# Mutating a nanobody against a Eubacteriales nucleotidyltransferase

Target nucleotidyltransferase: MIYTVDEIRAIMSPIAAIHGVKRVSLFGSYARGEATEDSDVDLLIDRGAIRTAFQMGDLYEELSDALAKELDLVTTKGVGRQFRENIMRDEVLLWDSMDGSDRPTSPSAV

Starting nanobody (VHH): QVQLAETGGGLVQPGGARTLSCAASESISSMFMIGWYRQAPGKPRELVAEISSKGVRLYGDSLKGRFTISRDNAANTVNLQMNNLAPEDTALYYCNAKVRRGGEPYDYWGQGTQVTVSS

The two are predicted to dock like this:
């Protein structure tokens, strides 16, 4: 089973909204269109209103329940320029709580 | 009470690799999260990597790709594979387990294992 980006966004967005996540992006093989049946879903998360590790854990459990794939998450604490440049080349925005004008679109529409 | 025992620390050359292991006194499959934090002198303790009871892996910023967390349920250990180590990775590495008992959150910490990357 291989998700499309739009499927991941549709599953993840309401969960991100409920938990108060500021921003979620896809990276890795799914973002590059290179995912296989064994590929993990790689997410970059700006935690926003989430304050504790237990609150982050609640987010992880709900995402895991909703997605039938292994998840790798990376949080942002501050901007590492080289890390961001390497990921941002492939990064696909899934959810942004502050910018409702960045509504979900298919990768082919961009 | 959960007891955590770290092993695998020591001196390593820049560019080298090292695997840390954390043995737990209770089943790691029942833990809400288990993983690794580190603290360098004069810096706050920071997340390195952790894995949830459902297998979700979380990595600290800029550490994914170099560091990999996995768990071994048969050995009841959580392991941190560290690759391409640099002097900036020198720190005391702690195992941490987050457990919910009756809905209440509890943190447990090991005593730490030192990783030193020579400059």
């Amino acid at each position: 089973m291989i998700y499309t980006v739009d499927e991941i966004r549709a599953i993840m967005s309401p969960i991100a909204a409920i938990h108060g996540v500021k921003r979620v992006s896809l990276f890795g093989s799914y973002a590059r269109g290179e995912a296989t049946e064994d590929s993990d879903v790689d997410l970059l998360i700006d935690r926003g209103a989430i304050r504790t590790a237990f609150q982050m854990g609640d987010l992880y459990e709900e995402l895991s329940d909703a997605l039938a794939k292994e998840l790798d998450l990376v949080t942002t604490k501050g901007v590492g320029r080289q890390f961001r440049e390497n990921i941002m080349r492939d990064e696909v925005l899934l959810w942004d709580s502050m910018d409702g004008s960045d509504r979900p679109t298919s990768p082919s529409a961009v | 009470q959960v007891q955590l025992a770290e092993t695998g620390g020591g001196l390593v050359q820049p560019g080298g690799a090292r695997t840390l292991s954390c043995a737990a006194s209770e089943s790691i499959s029942s833990m809400f999260m288990i993983g690794w934090y580190r603290q360098a002198p004069g810096k706050p303790r920071e997340l390195v990597a952790e894995i949830s009871s459902k297998g979700v892996r979380l990595y600290g910023d800029s550490l994914k790709g170099r560091f990999t967390i996995s768990r071994d349920n048969a050995a009841n250990t959580v392991n941190l594979q560290m690759n391409n180590l640099a002097p900036e990775d020198t720190a005391l590495y702690y195992c941490n387990a987050k457990v919910r008992r009756g809905g209440e959150p509890y943190d447990y910490w090991g005593q730490g294992t030192q990783v030193t990357v020579s400059s």

The site on the target combined a helical face, running from Ala53 to Asp65, with a strand from Leu71 to Thr75. It offered aromatic surfaces at Phe54 and Tyr60, acids along the helix, and an acidic cluster of Asp40, Glu70 and Asp72. The binder's CDR1 and CDR3 loops lay against the helix, while CDR2 reached both the helix and the strand.

All structures and binding outcomes described here were predicted by computation, and none was measured. Residues are numbered sequentially along each chain, without an antibody numbering scheme. Each variant was made from and compared with the baseline, meaning the best design up to that point.

## R57Y and Y106I

This pair was expected to give a weaker binder than the starting design. Binder Arg57 had formed salt bridges with target Asp40, Glu70 and Asp72, along with backbone hydrogen bonds to Leu71 and Leu73. Binder Tyr106 had only grazed target Phe54. The variant could not be placed reliably. Removing a positive charge from the acidic cluster was a plausible cause, although the two mutations were not separated.

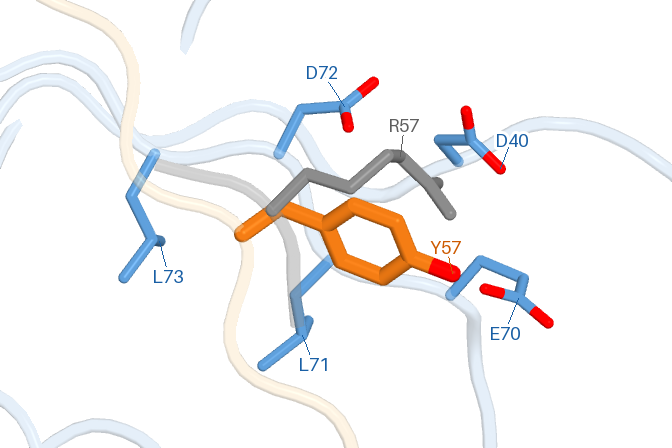
R57Y overlaid on the baseline pose, with the old side chain in gray, the new one in orange, and target Asp40, Glu70, Leu71, Asp72 and Leu73 in blue. Only one of the repeated predictions is pictured each time, with dashes for its possible hydrogen bonds; the text follows the consensus of the predictions, so the two can differ.

## L58W

With L58W, a much weaker binder was expected. Binder Leu58 had nestled between Tyr60 of the target helix and Leu73, Val74 and Thr75 of the strand. No dependable binding mode emerged with tryptophan, which suggested that its large ring system, though hydrophobic, did not fit this space.

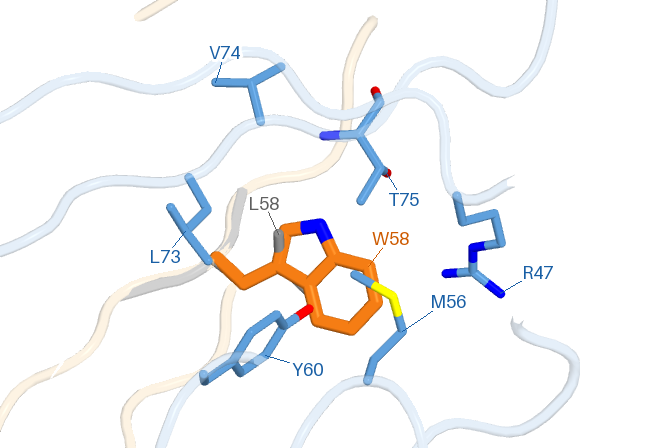
L58W overlaid on the baseline pose near target Tyr60, Leu73, Val74 and Thr75.

## S53T and V56R

The variant carrying S53T and V56R was expected to be a far weaker binder. Binder Ser53 had hydrogen-bonded to target Glu61, and binder Val56 had rested against target Tyr60, Ser64, Leu71 and Leu73. The new contacts were uncertain. A long, charged arginine probably suited that largely nonpolar patch poorly, but the branched threonine may also have contributed.

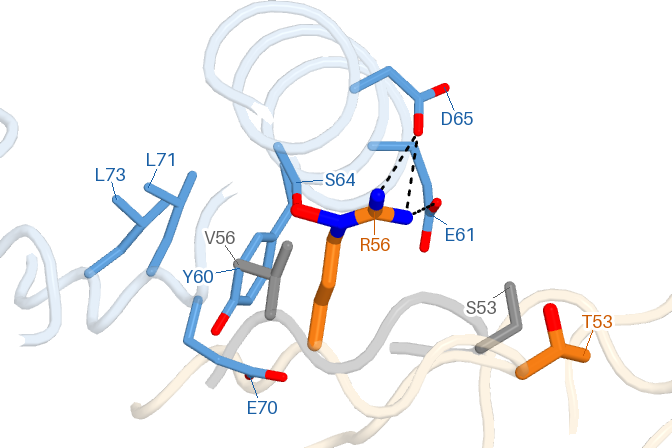
V56R and S53T with target Tyr60, Glu61, Ser64, Leu71 and Leu73.

## Y106W

Y106W left the expected binding strength about the same. Like the tyrosine before it, binder Trp106 only brushed target Phe54, so the larger ring apparently found no additional surface to cover. The mutation was not carried forward.

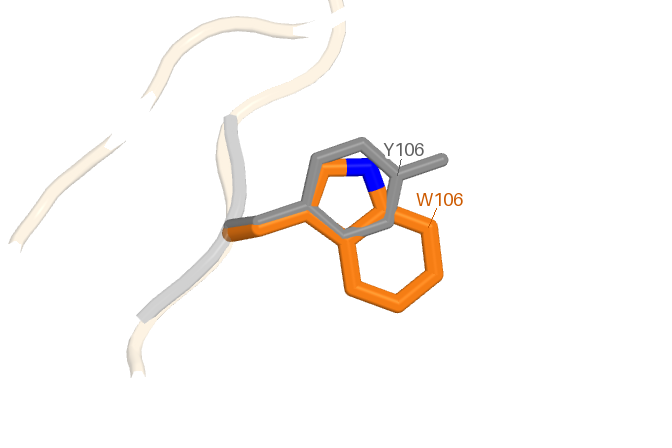
Y106W, with no target residue near enough to be drawn.

## E50W and D107V

Together, E50W and D107V were expected to make a much weaker binder. Binder Glu50 and Asp107 had made only marginal contact with target Tyr60 and Phe54, respectively, yet the variant had no well-defined placement. Those slight contacts did not explain so large a loss.

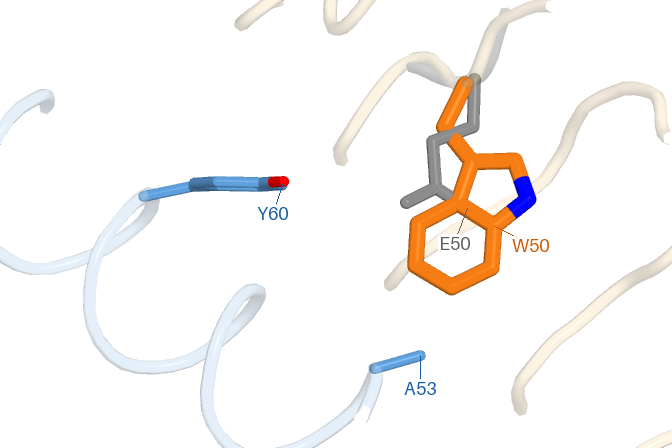
E50W overlaid on the baseline pose beside target Ala53 and Tyr60.

## S53H and R57K

A weaker binder was the probable, though uncertain, prediction for S53H with R57K. Binder His53 kept the hydrogen bond to target Glu61 and also pressed against that residue. Binder Lys57 preserved the backbone bonds to target Leu71 and Leu73 but lost the salt bridges to Asp40, Glu70 and Asp72. Positive charge alone therefore seemed insufficient at this cluster, perhaps because arginine's broad guanidinium group can span neighboring carboxylates more readily than lysine's amine.

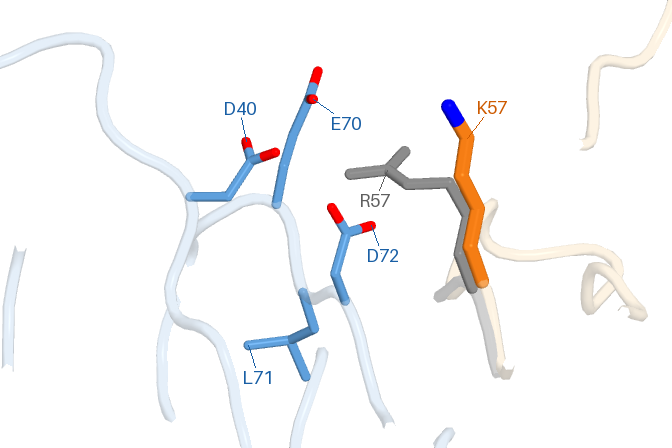
R57K with target Asp40, Glu70, Leu71 and Asp72.

## R100Y and P105V

These CDR3 mutations were expected to yield a far weaker binder. Binder Arg100 and Pro105 had both leaned on target Phe54, and the arginine had also formed a salt bridge with target Asp58. The variant's geometry remained unresolved. Tyrosine could not replace that charge pairing and valine may have loosened the loop, but neither effect was isolated.

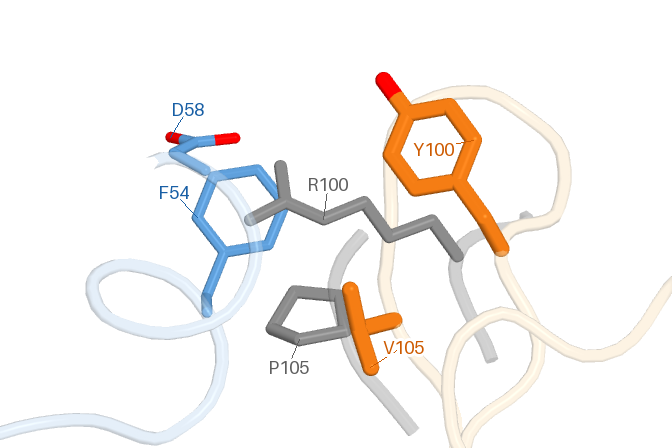
R100Y and P105V with target Phe54 and Asp58.

## R57Q

On its own, R57Q was expected to produce a much weaker binder. Glutamine can donate hydrogen bonds, but it lacks the charge with which binder Arg57 had engaged target Asp40, Glu70 and Asp72, and no reliable complex was obtained. Taken with the tyrosine and lysine variants, this pointed to a specific preference for arginine.

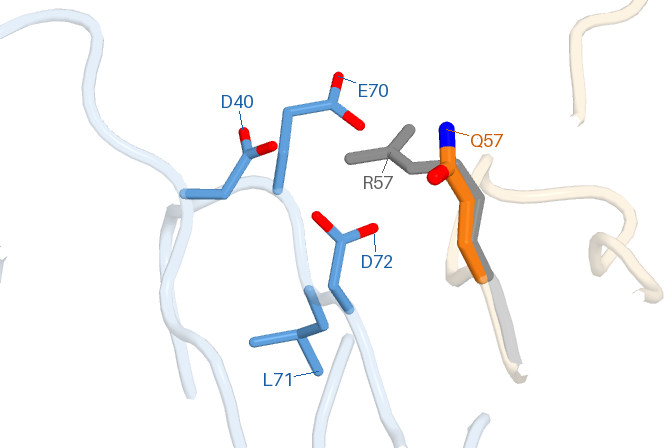
R57Q overlaid on the baseline pose near target Asp40, Glu70, Leu71 and Asp72.

## K98F

The expectation for K98F was a far weaker binder. Binder Lys98 had lain against target Ala53 and Phe54 without forming a salt bridge. An aromatic ring could in principle complement that nonpolar surface, but the variant found no convincing fit. The rigid ring may have been unable to follow the path of lysine's slender chain.

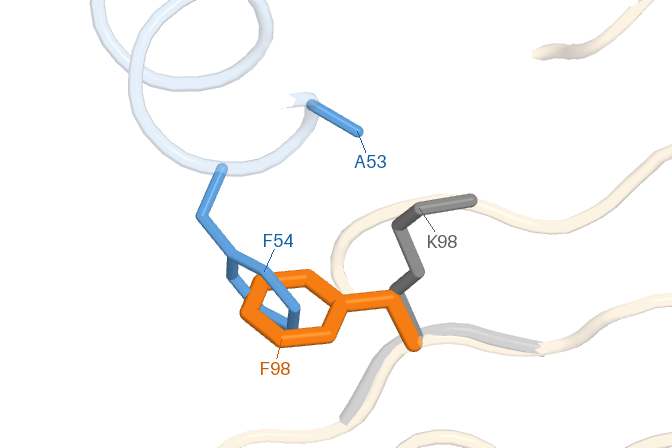
K98F overlaid on the baseline pose beside target Ala53 and Phe54.

## Y59H

The Y59H variant was expected to bind about as well as the baseline. Binder His59 retained the backbone hydrogen bond to target Leu73 and added a hydrogen bond to Asp72. Meanwhile, binder Ser53 lost its bond to target Glu61, and binder Lys64 lost its packing against target Asp72 and Val74. The gain and losses may have offset each other, and Tyr59 stayed in the baseline.

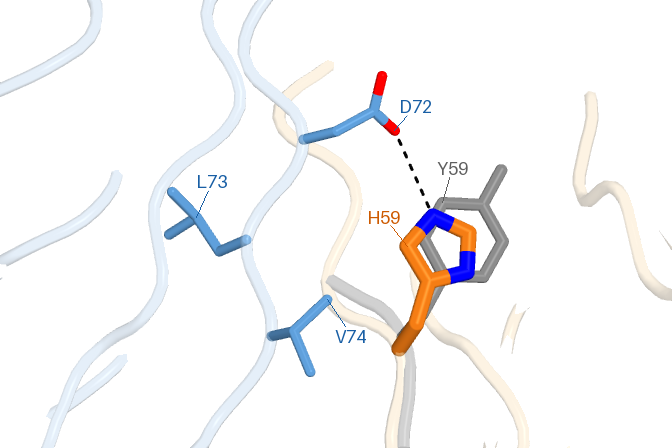
Y59H with target Asp72, Leu73 and Val74.

## E50V and L58F

Combining E50V with L58F was expected to give a much weaker binder. Binder Glu50 had been at the fringe of target Tyr60, while binder Leu58 had fitted between that ring and the target strand. The variant could not be positioned with confidence. Phenylalanine may have crowded the space, as was inferred for tryptophan, but the loss of glutamate could also have been responsible.

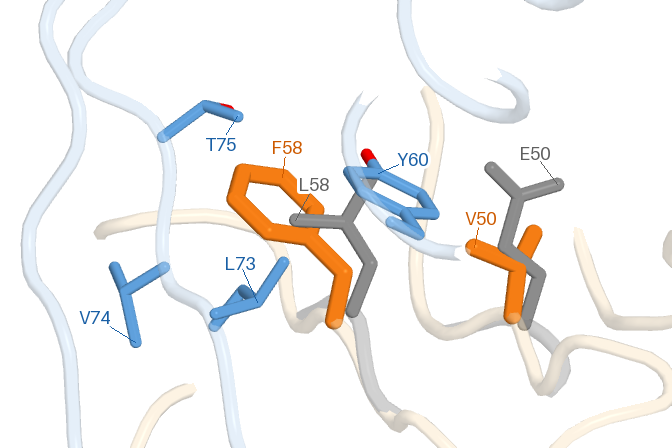
L58F and E50V overlaid on the baseline pose near target Tyr60, Leu73, Val74 and Thr75.

## K98T

A far weaker binder was expected from K98T. No trustworthy arrangement was found, and the short, branched threonine probably could not reach target Ala53 and Phe54 as binder Lys98 had. Since phenylalanine had also fared poorly, the position appeared to need lysine's length and flexibility, or possibly its charge.

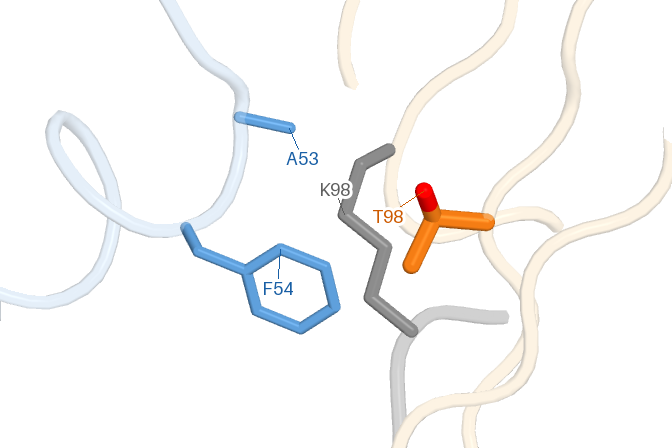
K98T with target Ala53 and Phe54.

## S53R

S53R was expected to make a stronger binder, and it became the new baseline. Where binder Ser53 had offered a hydrogen bond to target Glu61, Arg53 formed a salt bridge. Nearby, binder Glu50 gained a hydrogen bond to target Tyr60 and binder Ser52 settled against the same ring, although binder Phe32 lost contact with target Asp58. The benefit plausibly came from matching the helix's negative charge, together with the closer fit around its tyrosine.

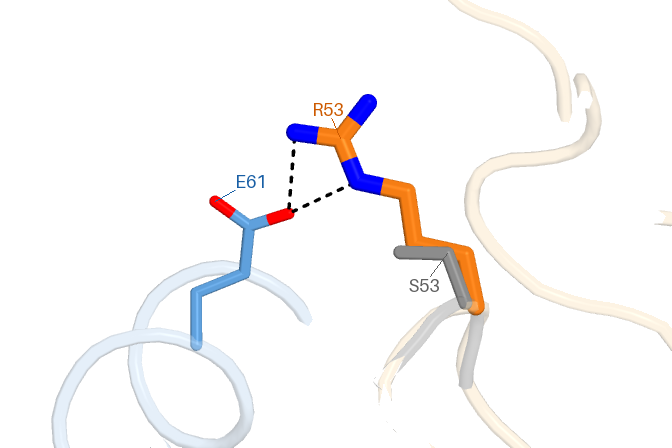
S53R with target Glu61.

## E50I and K54Y

Against the new baseline, the variant with E50I and K54Y was expected to be a much weaker binder. Binder Glu50 had both touched and hydrogen-bonded to target Tyr60. Binder Lys54 had run alongside target Glu61 and Ser64 and formed a salt bridge with Asp65. The variant's placement was unreliable, and because each mutation removed a polar interaction, either could have caused the decline.

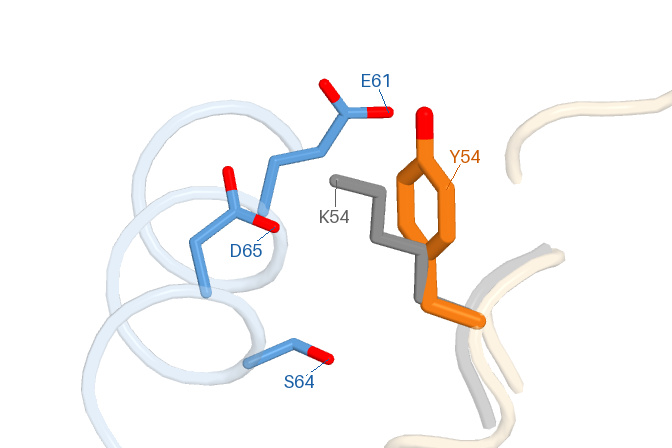
K54Y overlaid on the baseline pose near target Glu61, Ser64 and Asp65.

## E50G

For E50G alone, the prediction was a far weaker binder. Glycine removed the side chain that had packed against and hydrogen-bonded to target Tyr60, and no clear binding mode remained. This isolated binder Glu50 as important, though added backbone flexibility may have compounded the lost contact.

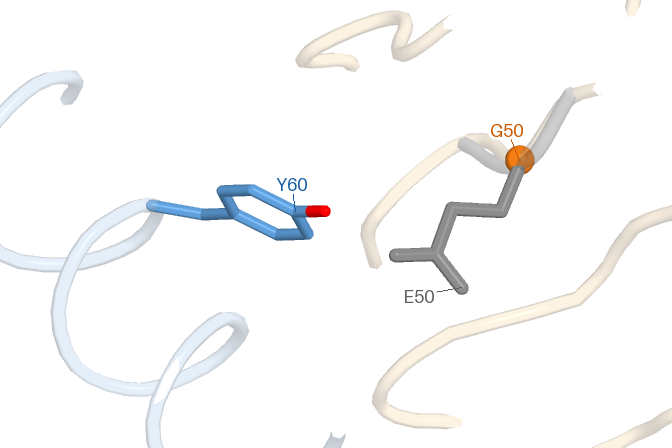
E50G overlaid on the baseline pose beside target Tyr60.

## M33L and P105D

The variant with M33L and P105D was expected to be a stronger binder, and both mutations joined S53R in the baseline. Binder Leu33 covered target Ala53, Gly57 and Tyr60, just as methionine had. Binder Asp105 kept proline's contact with target Phe54, while binder Arg100 lost its packing against that ring. These contacts did not explain the improvement. The less flexible leucine may have been easier to order on binding, but neither mutation could be credited individually.

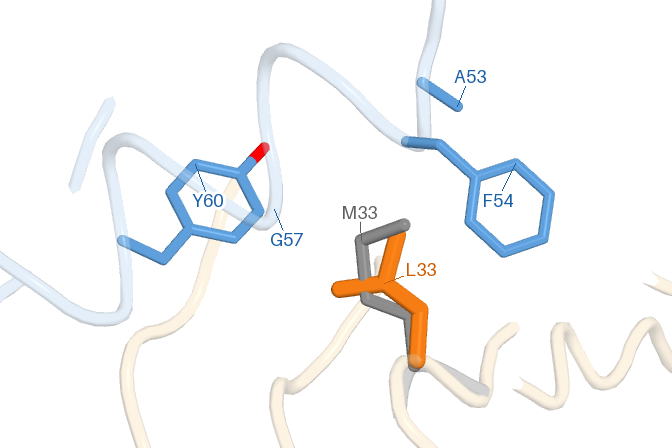
M33L with target Ala53, Phe54, Gly57 and Tyr60.

## S52T and L58N

Introducing S52T and L58N was expected to leave a much weaker binder. Binder Ser52 and Leu58 had both contacted target Tyr60, with the leucine also lying along the strand. In the variant the nanobody shifted: its Thr52 hydrogen-bonded to target Asp72 and met Val74 and Phe83, while its Asn58 hydrogen-bonded to target Asn86 and touched Ile87.

Binder Leu33 withdrew from target Ala53 and Gly57, and binder Glu50 lost its packing against target Tyr60. Replacing a hydrophobic anchor with a polar amide may have released the original arrangement, although a role for threonine could not be excluded.

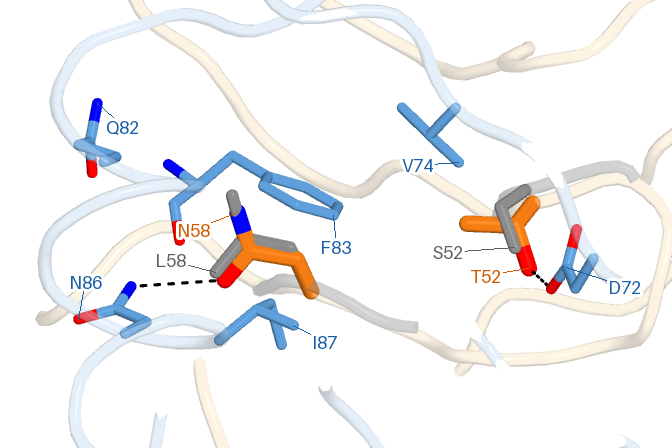
L58N and S52T, with the baseline binder overlaid on the variant's pose, near target Asp72, Val74, Phe83, Asn86 and Ile87.

## E50Q and D107Q

These two mutations were expected to result in a weaker binder. Binder Gln50 still hydrogen-bonded to target Tyr60 but no longer packed against it, and binder Lys54 lost a salt bridge that it made with target Glu61 in the baseline. Binder position 107 had no consistent target contact with either side chain. That made position 50 the likelier source of the decline, without proving it.

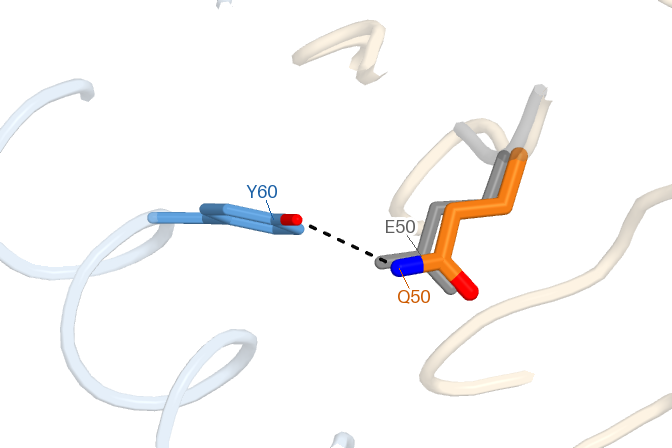
E50Q with target Tyr60.

## E50F

With E50F, the nanobody was expected to be a far weaker binder. Unlike the glutamate, which had engaged target Tyr60, binder Phe50 made no persistent contact with the target. Binder Leu33 also lost contact with target Gly57, binder Ser52 with target Tyr60, and binder Lys54 its salt bridge to target Glu61. A bulky nonpolar group here thus seemed to disturb the wider fit along the helix.

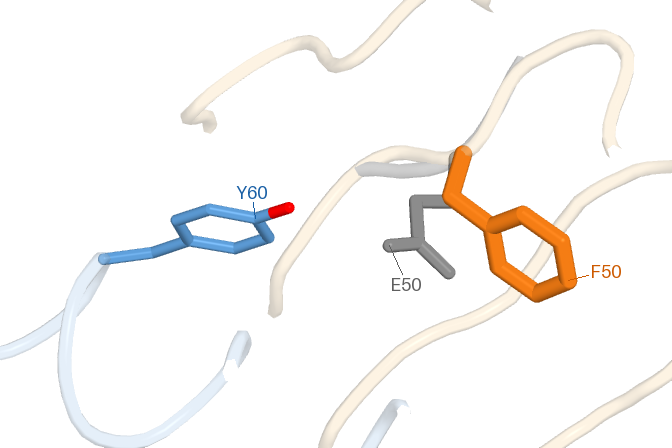
E50F with target Tyr60.

## M33L, S53R and P105D combined

The best design overall carried M33L, S53R and P105D. It was expected to be a much stronger binder than the starting nanobody, and its interface was predicted with confidence.

Final nanobody: QVQLAETGGGLVQPGGARTLSCAASESISSMFLIGWYRQAPGKPRELVAEISRKGVRLYGDSLKGRFTISRDNAANTVNLQMNNLAPEDTALYYCNAKVRRGGEDYDYWGQGTQVTVSS

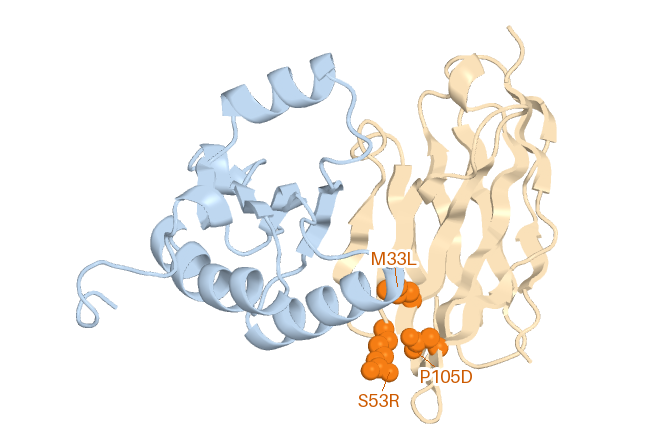
The whole final complex, with the target in pale blue, the binder in pale orange, and the side chains changed by M33L, S53R and P105D as orange spheres.

## What the predictions favored

The predictions favored a binder whose CDR2 met the target's acids with long, positively charged side chains. Binder Arg57 faced target Asp40, Glu70 and Asp72, binder Arg53 paired with target Glu61, and binder Lys54 bridged target Glu61 and Asp65. Outside CDR2, binder Lys64 paired with target Asp42 and Asp72, and binder Arg100 with target Asp58. The backbone at binder positions 57 and 59 bonded to the target strand.

Around target Tyr60, the favored binder residues were the moderately sized aliphatics Leu33, Val56 and Leu58, together with a small Ser52 and a hydrogen-bonding Glu50. Near target Phe54, the binder supplied Phe32, the flexible chain of Lys98, and Asp105. Histidine at binder position 59 and tryptophan at 106 were tolerated without predicted benefit.

The predictions argued most directly against replacing binder Glu50, Arg57, Leu58 or Lys98, since a single mutation at each was enough to cause a large loss. Paired mutations also cautioned, less conclusively, against placing charged or polar groups at binder positions 56 and 58, or removing the positive charge at 54 and 100. Aromatic bulk brought no predicted gain anywhere it was tried, and the site favored matched charges around a closely fitting aliphatic center.